A nanobody against a plant SWIM-type domain protein

The surface our nanobody covers is a mostly helical patch on a SWIM-type domain-containing protein from land plants, where hydrophobic side chains lie among acidic and basic ones.

Here is the target: MSASSLVADTVWKTIESTQSVTEEQLSILHFLFGKNLERATKIVDQRGVKKISGQPSGRSIFQVVGESRRKEEYFCFPEHYCACYSFFYDIVNRGEQLCCKHQLAARLAAALGAFIDVKVSDEQLALLLIKL

And here is the starting nanobody: QLQLVETGGGLVKPGGSLRLSCVVSAFGIVFATMAWVRQAPGKELEWVSSIRIVGRDTYYEDSVKGRFTISTDNAKNTLYLQMSSLKPEDTAVYYCARGHLFDTDPEDIHWGQGTQVTVSS

In silico complex, binder last:
Amino acid sequence: MSASSLVADTVWKTIESTQSVTEEQLSILHFLFGKNLERATKIVDQRGVKKISGQPSGRSIFQVVGESRRKEEYFCFPEHYCACYSFFYDIVNRGEQLCCKHQLAARLAAALGAFIDVKVSDEQLALLLIKL
Amino acid sequence: QLQLVETGGGLVKPGGSLRLSCVVSAFGIVFATMAWVRQAPGKELEWVSSIRIVGRDTYYEDSVKGRFTISTDNAKNTLYLQMSSLKPEDTAVYYCARGHLFDTDPEDIHWGQGTQVTVSS
């Protein structure tokens, strides 16, 4: 576990527990994640993050709109996985980045309540997850 | 699409008060810098006040300090300017402007259509 991962985890825990982000916290994240953080904040402000919740279970997943020309949508589990190419290539293969921009956007949006809330049946949610 | 719509302008006597509102559509303001800019007849644009939403840092032009208060209601996606102790020199069209926290390119700044404030006896 790198020192950068420990710093990032501490900042995230604080943001998530307080449901807010300070300029100091954002500056730390910006130092660690660079352009991916900048892009994530734009995705959040452009309402590019949906929280899809199944009913009645309350289970949810995040869907994030990509910045590419196609505006492709990616399912994200903020701490663990994103279905985008950058997650595999940059994070898994190169090990230099802690998170892709889609993971950062989902995590920021979840912590701040800055997402479009979409409610579906648990059956519909299961169908979406099978397609992953 | 992103739109900024100002309301709340009007005619008011010196010493009076007005509250301007700017409703932002399509985009959130959580990671925005929001500003009020005014233009008096025959004059250049003059920055009045701004707010960096993260950190809630507010800034004011010297002539309005203590009289104007900038604020937001993030749940309503709305920027406010509370104007008090209004003077004839505050007469202007007031514009709302939105920029993103990490981007200072003038082409990325979005502007409203403006609302007229007239302060006269």
């Amino acid at each position: 576990m790198s020192a950068s991962s420990l710093v990032a985890d501490t900042v995230w825990k604080t943001i998530e527990s307080t449901q807010s982000v300070t300029e100091e916290q954002l500056s730390i994240l910006h130092f660690l994640f660079g352009k991916n953080l900048e892009r994530a904040t734009k995705i959040v402000d452009q309402r590019g993050v949906k929280k899809i919740s199944g009913q009645p279970s309350g289970r949810s997943i995040f869907q994030v709109v990509g910045e590419s020309r196609r505006k492709e949508e990616y399912f994200c589990f903020p701490e663990h996985y994103c279905a985008c190419y950058s997650f595999f290539y940059d994070i898994v293969n190169r090990g230099e980045q802690l998170c892709c921009k889609h993971q950062l956007a989902a995590r920021l949006a979840a912590a701040l309540g800055a997402f479009i809330d979409v409610k579906v049946s648990d059956e519909q949610l299961a169908l979406l997850l099978i397609k992953l | 699409q992103l739109q900024l719509v100002e309301t709340g302008g009007g005619l008011v006597k010196p010493g009076g008060s007005l509250r301007l509102s700017c409703v932002v559509s399509a985009f959130g303001i959580v990671f925005a810098t929001m500003a009020w800019v005014r233009q008096a007849p025959g004059k250049e644009l003059e920055w009045v006040s701004s707010i960096r939403i993260v950190g809630r840092d507010t800034y004011y032009e010297d002539s309005v300090k203590g009289r104007f208060t900038i604020s937001t209601d993030n749940a309503k996606n709305t920027l406010y300017l509370q104007m008090s102790s209004l003077k004839p020199e505050d007469t202007a069209v007031y514009y709302c402007a939105r920029g993103h926290l990490f981007d200072t390119d003038p082409e990325d700044i979005h502007w409203g259509q403006g609302t007229q404030v007239t302060v006269s006896s």

Numbering is sequential along each chain, not by an antibody scheme. The binder's CDR1 loop lies around target D45, CDR2 faces target E23, and CDR3 reaches from target L26 to K42. Every structure and effect on binding here is a computer prediction, not a measurement. We compare each candidate with the reference, the best design so far.

We begin with A26Y in CDR1, where the alanine only grazes target Q46 and R47. Predicted binding is essentially unchanged. Tyrosine makes the same glancing contact, so we keep alanine.

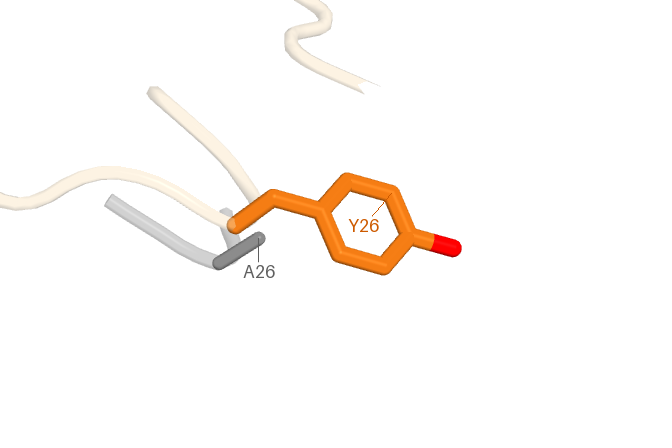
A26Y is shown with no target residue near enough to draw; in the close-ups, old side chains are gray, new ones orange and target residues blue. These views use one predicted model apiece and draw its polar contacts as dashes; only those that persist from model to model count as bonds in the text.

Next come G55T and F102W. In CDR2, G55 brushes target V21 and E23; in CDR3, F102 rests against target L26, H30, E38 and T41. The pair is predicted to bind more tightly and becomes the reference. Threonine touches target T22 and hydrogen-bonds to E23, while tryptophan adds L37, although binder F31 and V54 leave target L26. Either larger side chain could explain the gain.

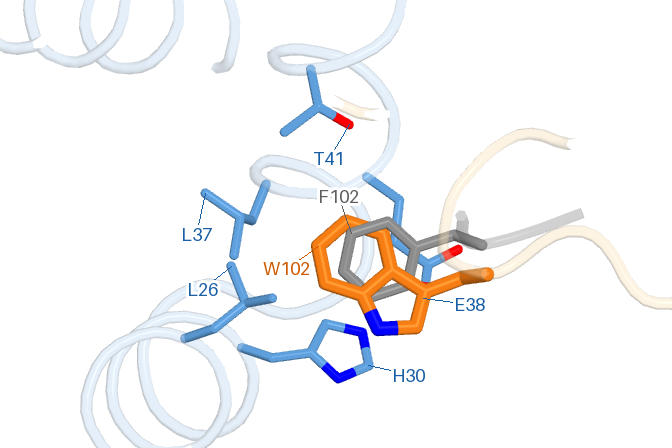
F102W is shown among target L26, H30, L37, E38 and T41.

Now take V54H with L101M. V54 in CDR2 touches target V21, and L101 in CDR3 touches target L26. This candidate scores below the reference. Histidine adds target L26 and a hydrogen bond to E23, and methionine keeps leucine's contact, but binder T55 loses target T22 and W102 loses L26. Disturbing those neighbors may outweigh the additions.

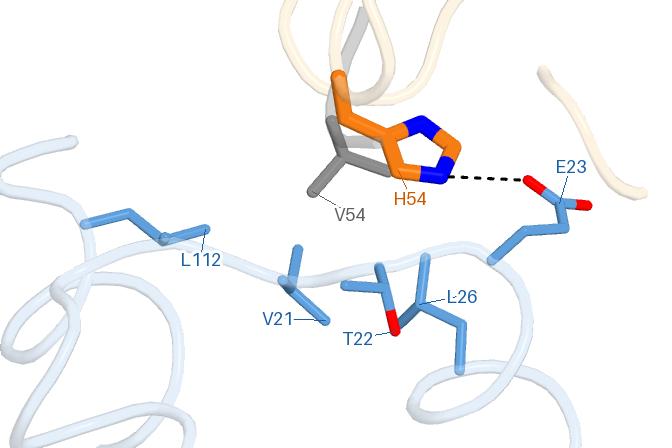
V54H is shown with target V21, T22, E23, L26 and L112.

Consider F31L with L101N. F31 in CDR1 nestles among target T41, V44, D45, L108 and L112, its backbone hydrogen-bonded to D45; L101 lies against target L26. The pair is expected to hurt badly, and no reliable bound arrangement emerges. Lost hydrophobic contact at either position is a plausible cause.

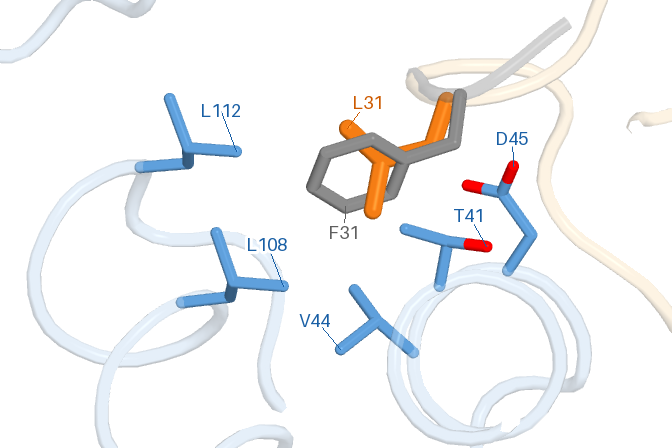
F31L is shown among target T41, V44, D45, L108 and L112.

Another candidate combines V30Y and R52T. V30 in CDR1 hydrogen-bonds through its backbone to target D45, and R52 in CDR2 forms a salt bridge with target E23. It scores about level with the reference, which stays. Tyrosine keeps the backbone bond and reaches target A114, while threonine makes no lasting contact. A gain may offset a loss, or both may matter little here.

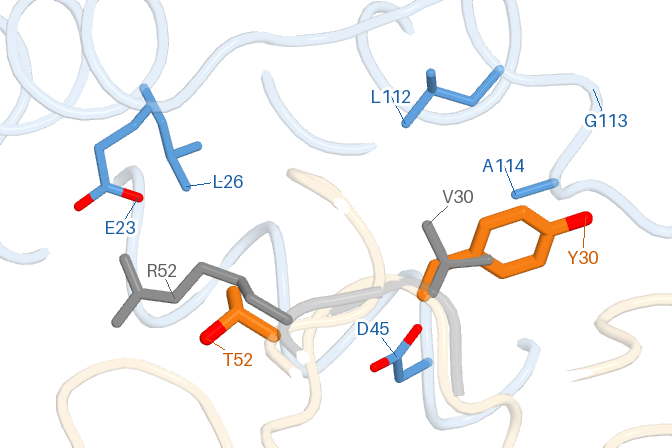
V30Y and R52T appear with target E23, L26, D45, L112, G113 and A114.

Now pair F31L with H100K. F31 occupies its site by target V44 and L108, while H100 in CDR3 touches and hydrogen-bonds to target T41 and K42. This candidate is predicted to bind far more weakly, and its placement is uncertain. Suspicion falls on the recurring F31L, though lysine beside target K42 could also bring charge repulsion.

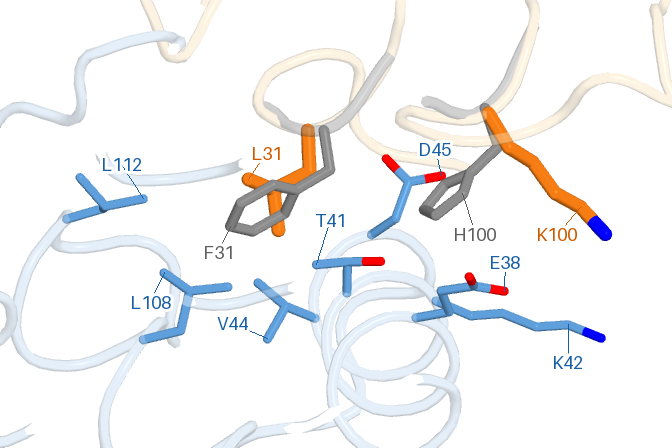
F31L and H100K appear with target E38, T41, K42, V44, D45, L108 and L112.

What about F31D alone, replacing the ring that meets target V44, L108 and L112? It is predicted to impair binding severely, leaving no trustworthy complex. Here the effect belongs to position 31: aspartate presumably suits neither the hydrophobic site nor the negative charge of target D45.

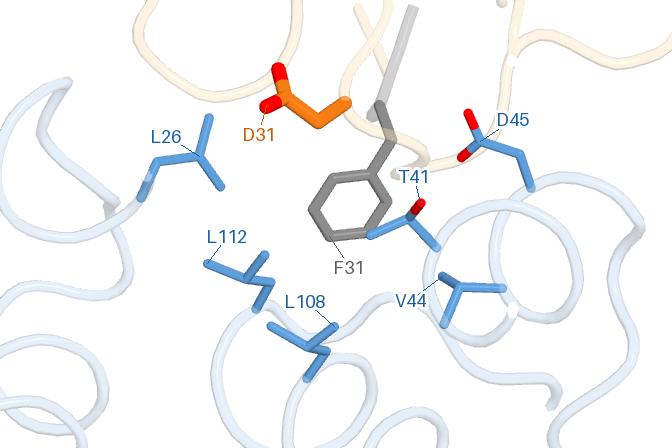
F31D is laid onto the reference's pose, with target L26, T41, V44, D45, L108 and L112.

We turn to I29S with R52L. I29 in CDR1 skims target D45, and R52 pairs with target E23. Together they are expected to hurt. Serine hydrogen-bonds to D45 and binder Y59 to E23, but the salt bridge disappears, and binder A26, F27 and G28 lose their holds on target R47, Q46 and D45. Either loop could be responsible.

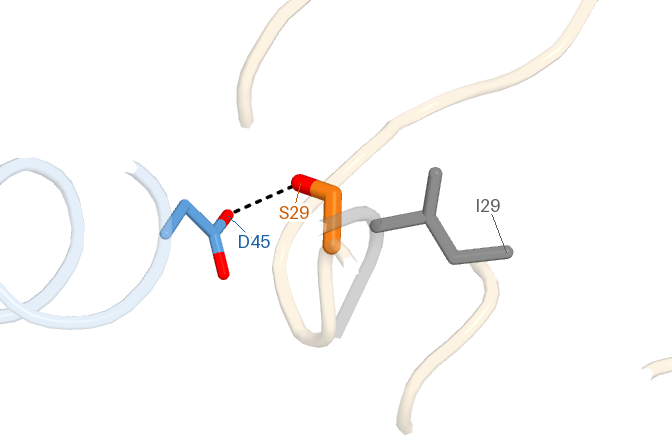
I29S is shown beside target D45.

R52N changes only the arginine that lies against target E23 and pairs with its charge. The candidate scores far below the reference and cannot be placed with confidence. Losing the salt bridge probably contributes, yet threonine was tolerated alongside V30Y, so the contacts do not fully explain so large a drop.

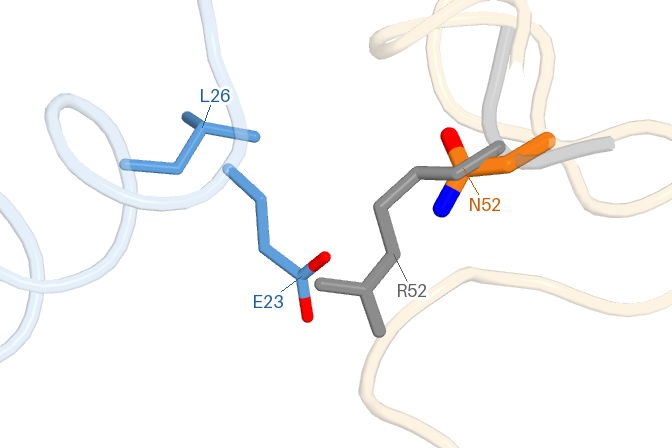
R52N is shown with target E23 and L26.

R98L replaces the CDR3 arginine that forms a salt bridge with target D45. It is predicted to improve binding, and we carry it forward. Leucine has no stable contact with the target, so the contacts offer no explanation. Perhaps it supports the loop's shape, or avoids the cost of partly burying a charge.

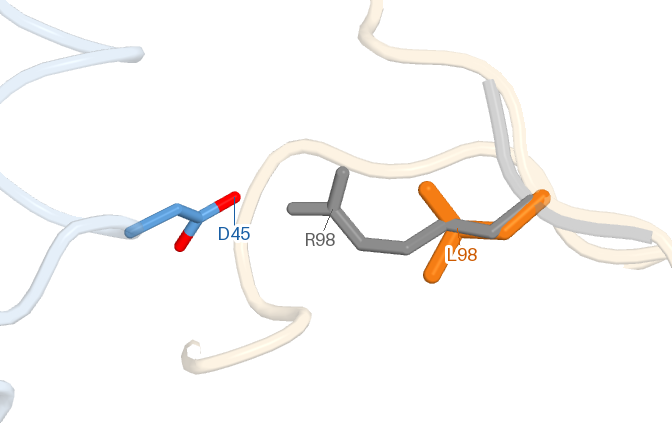
R98L is shown with target D45.

T33I alters a CDR1 residue with no persistent target contact. It is expected to make little difference, and the reference stands. Isoleucine does not engage the target either, which probably explains the tie.

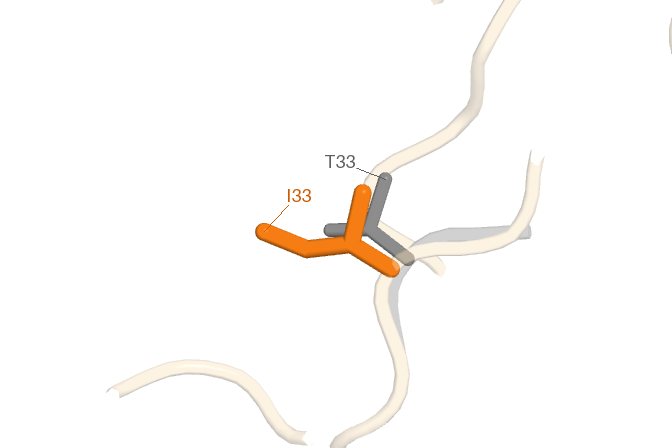
T33I is shown with no target residue close enough to draw.

Now L101M comes alone, at the leucine touching target L26. Predicted binding holds steady, so leucine stays. Methionine, similarly hydrophobic, preserves the contact. This points toward V54H as the problem in the earlier pair, although the reference has since changed.

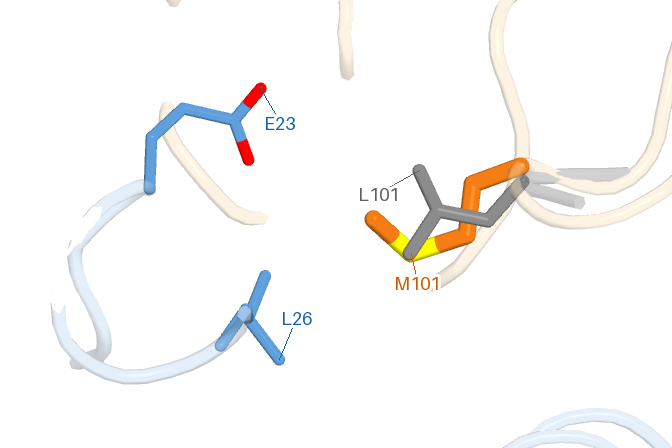
L101M is shown with target E23 and L26.

G28Y replaces a CDR1 glycine whose backbone hydrogen-bonds to the backbone of target D45. The candidate is predicted to bind more weakly. That bond survives, and tyrosine leans against target D45, R47 and A114, but binder A26 loses its backbone bond to R47. Glycine may allow a loop shape that a bulky residue strains.

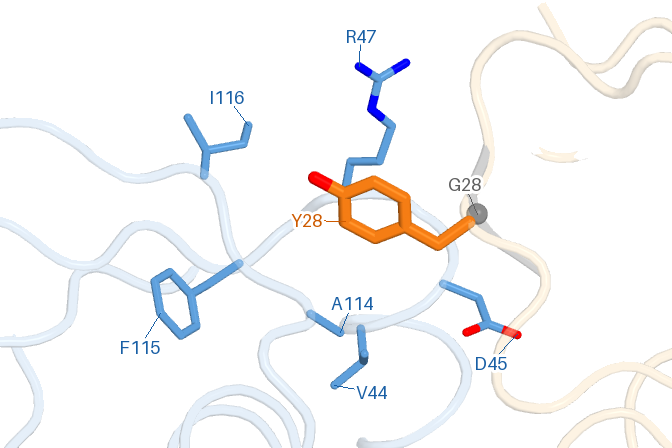
G28Y is shown among target V44, D45, R47, A114, F115 and I116.

F27S and F31T come together in CDR1. F27 rests on target Q46, and F31 sits by target V44, L108 and L112. The pair is predicted to impair binding greatly, with no dependable geometry to inspect. Small polar residues probably cannot replace the rings' packing, though we cannot separate their effects.

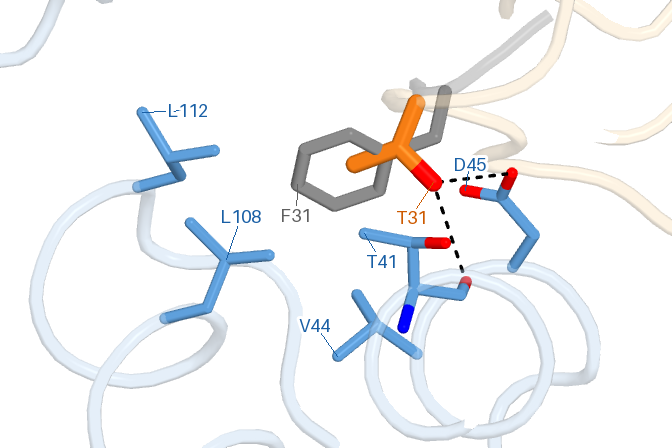
F31T is shown among target T41, V44, D45, L108 and L112.

L101W enlarges the side chain lying against target L26. It scores below the reference. Tryptophan touches both E23 and L26, and binder F31 and Y59 gain contacts, but binder A26 and F27 let go of target R47 and Q46. The extra bulk may shift how the whole nanobody sits.

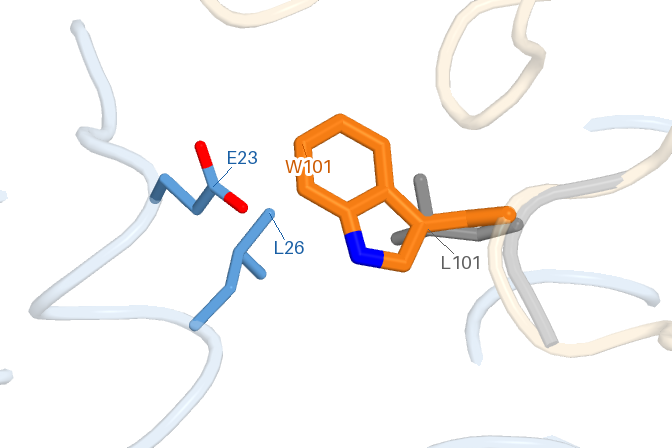
L101W is shown with target E23 and L26.

With V30L, we revisit the valine whose backbone bonds to target D45. The prediction is about even, and we keep valine. Leucine retains the bond and adds contact with target L112, suggesting that the backbone matters more here than the side chain.

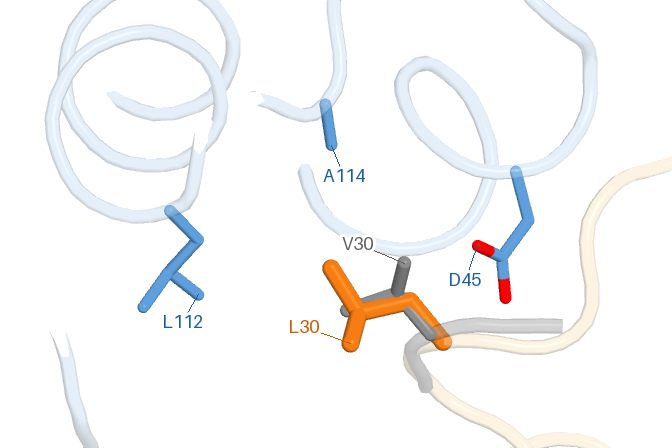
V30L is shown with target D45, L112 and A114.

V54I and L101I exchange the residues touching target V21 and L26, respectively. The candidate scores much like the reference and is not kept. Both contacts persist, probably because the chemistry is so similar. Nearby, binder T55 loses target T22, and W102 trades packing against target T41 for a hydrogen bond.

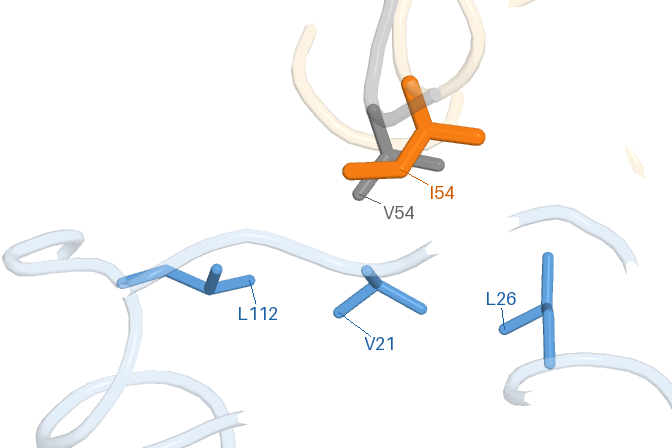
V54I is shown with target V21, L26 and L112.

D57V replaces a CDR2 aspartate that sits near the likewise negative target E23. It is expected to help, and becomes the reference. Valine rests against E23, so the likely benefit is that close packing replaces charge repulsion.

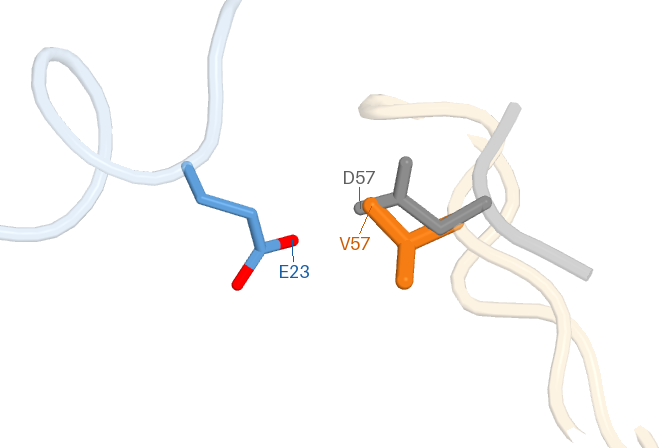
D57V is shown beside target E23.

That candidate is the best overall. It carries G55T, D57V, R98L and F102W, has a confidently modelled interface, and is predicted to bind far more tightly than the start.

Here is its sequence: QLQLVETGGGLVKPGGSLRLSCVVSAFGIVFATMAWVRQAPGKELEWVSSIRIVTRVTYYEDSVKGRFTISTDNAKNTLYLQMSSLKPEDTAVYYCALGHLWDTDPEDIHWGQGTQVTVSS

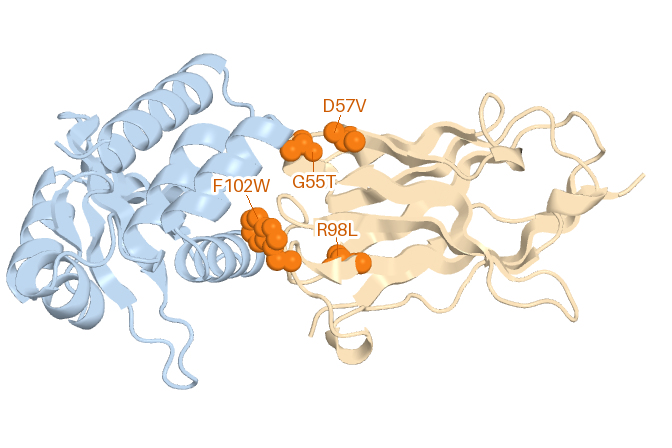
The final complex shows the target in pale blue and the binder in pale orange, with side chains that differ from the start as orange spheres.

So what does this target want? In CDR1, the predictions favor phenylalanine at 31 against target V44, L108 and L112; every candidate lacking it scores far lower. They also favor glycine at 28, in a loop whose backbone bonds to target D45. Around target E23, they favor arginine at 52 and an uncharged valine at 57, with a small aliphatic residue at 54 against target V21. A hydrogen-bonding threonine at 55 and a broad tryptophan at 102 are favored as a pair. Elsewhere in CDR3, leucine is preferred to arginine at 98, and a medium hydrophobic residue suits 101, while H100 and D103 meet target K42, though neither is tested alone.

The predictions argue against acidic residues beside target E23 or D45, asparagine at 52, and bulky rings at 28 or 101, where new contacts come with the loss of existing ones along CDR1.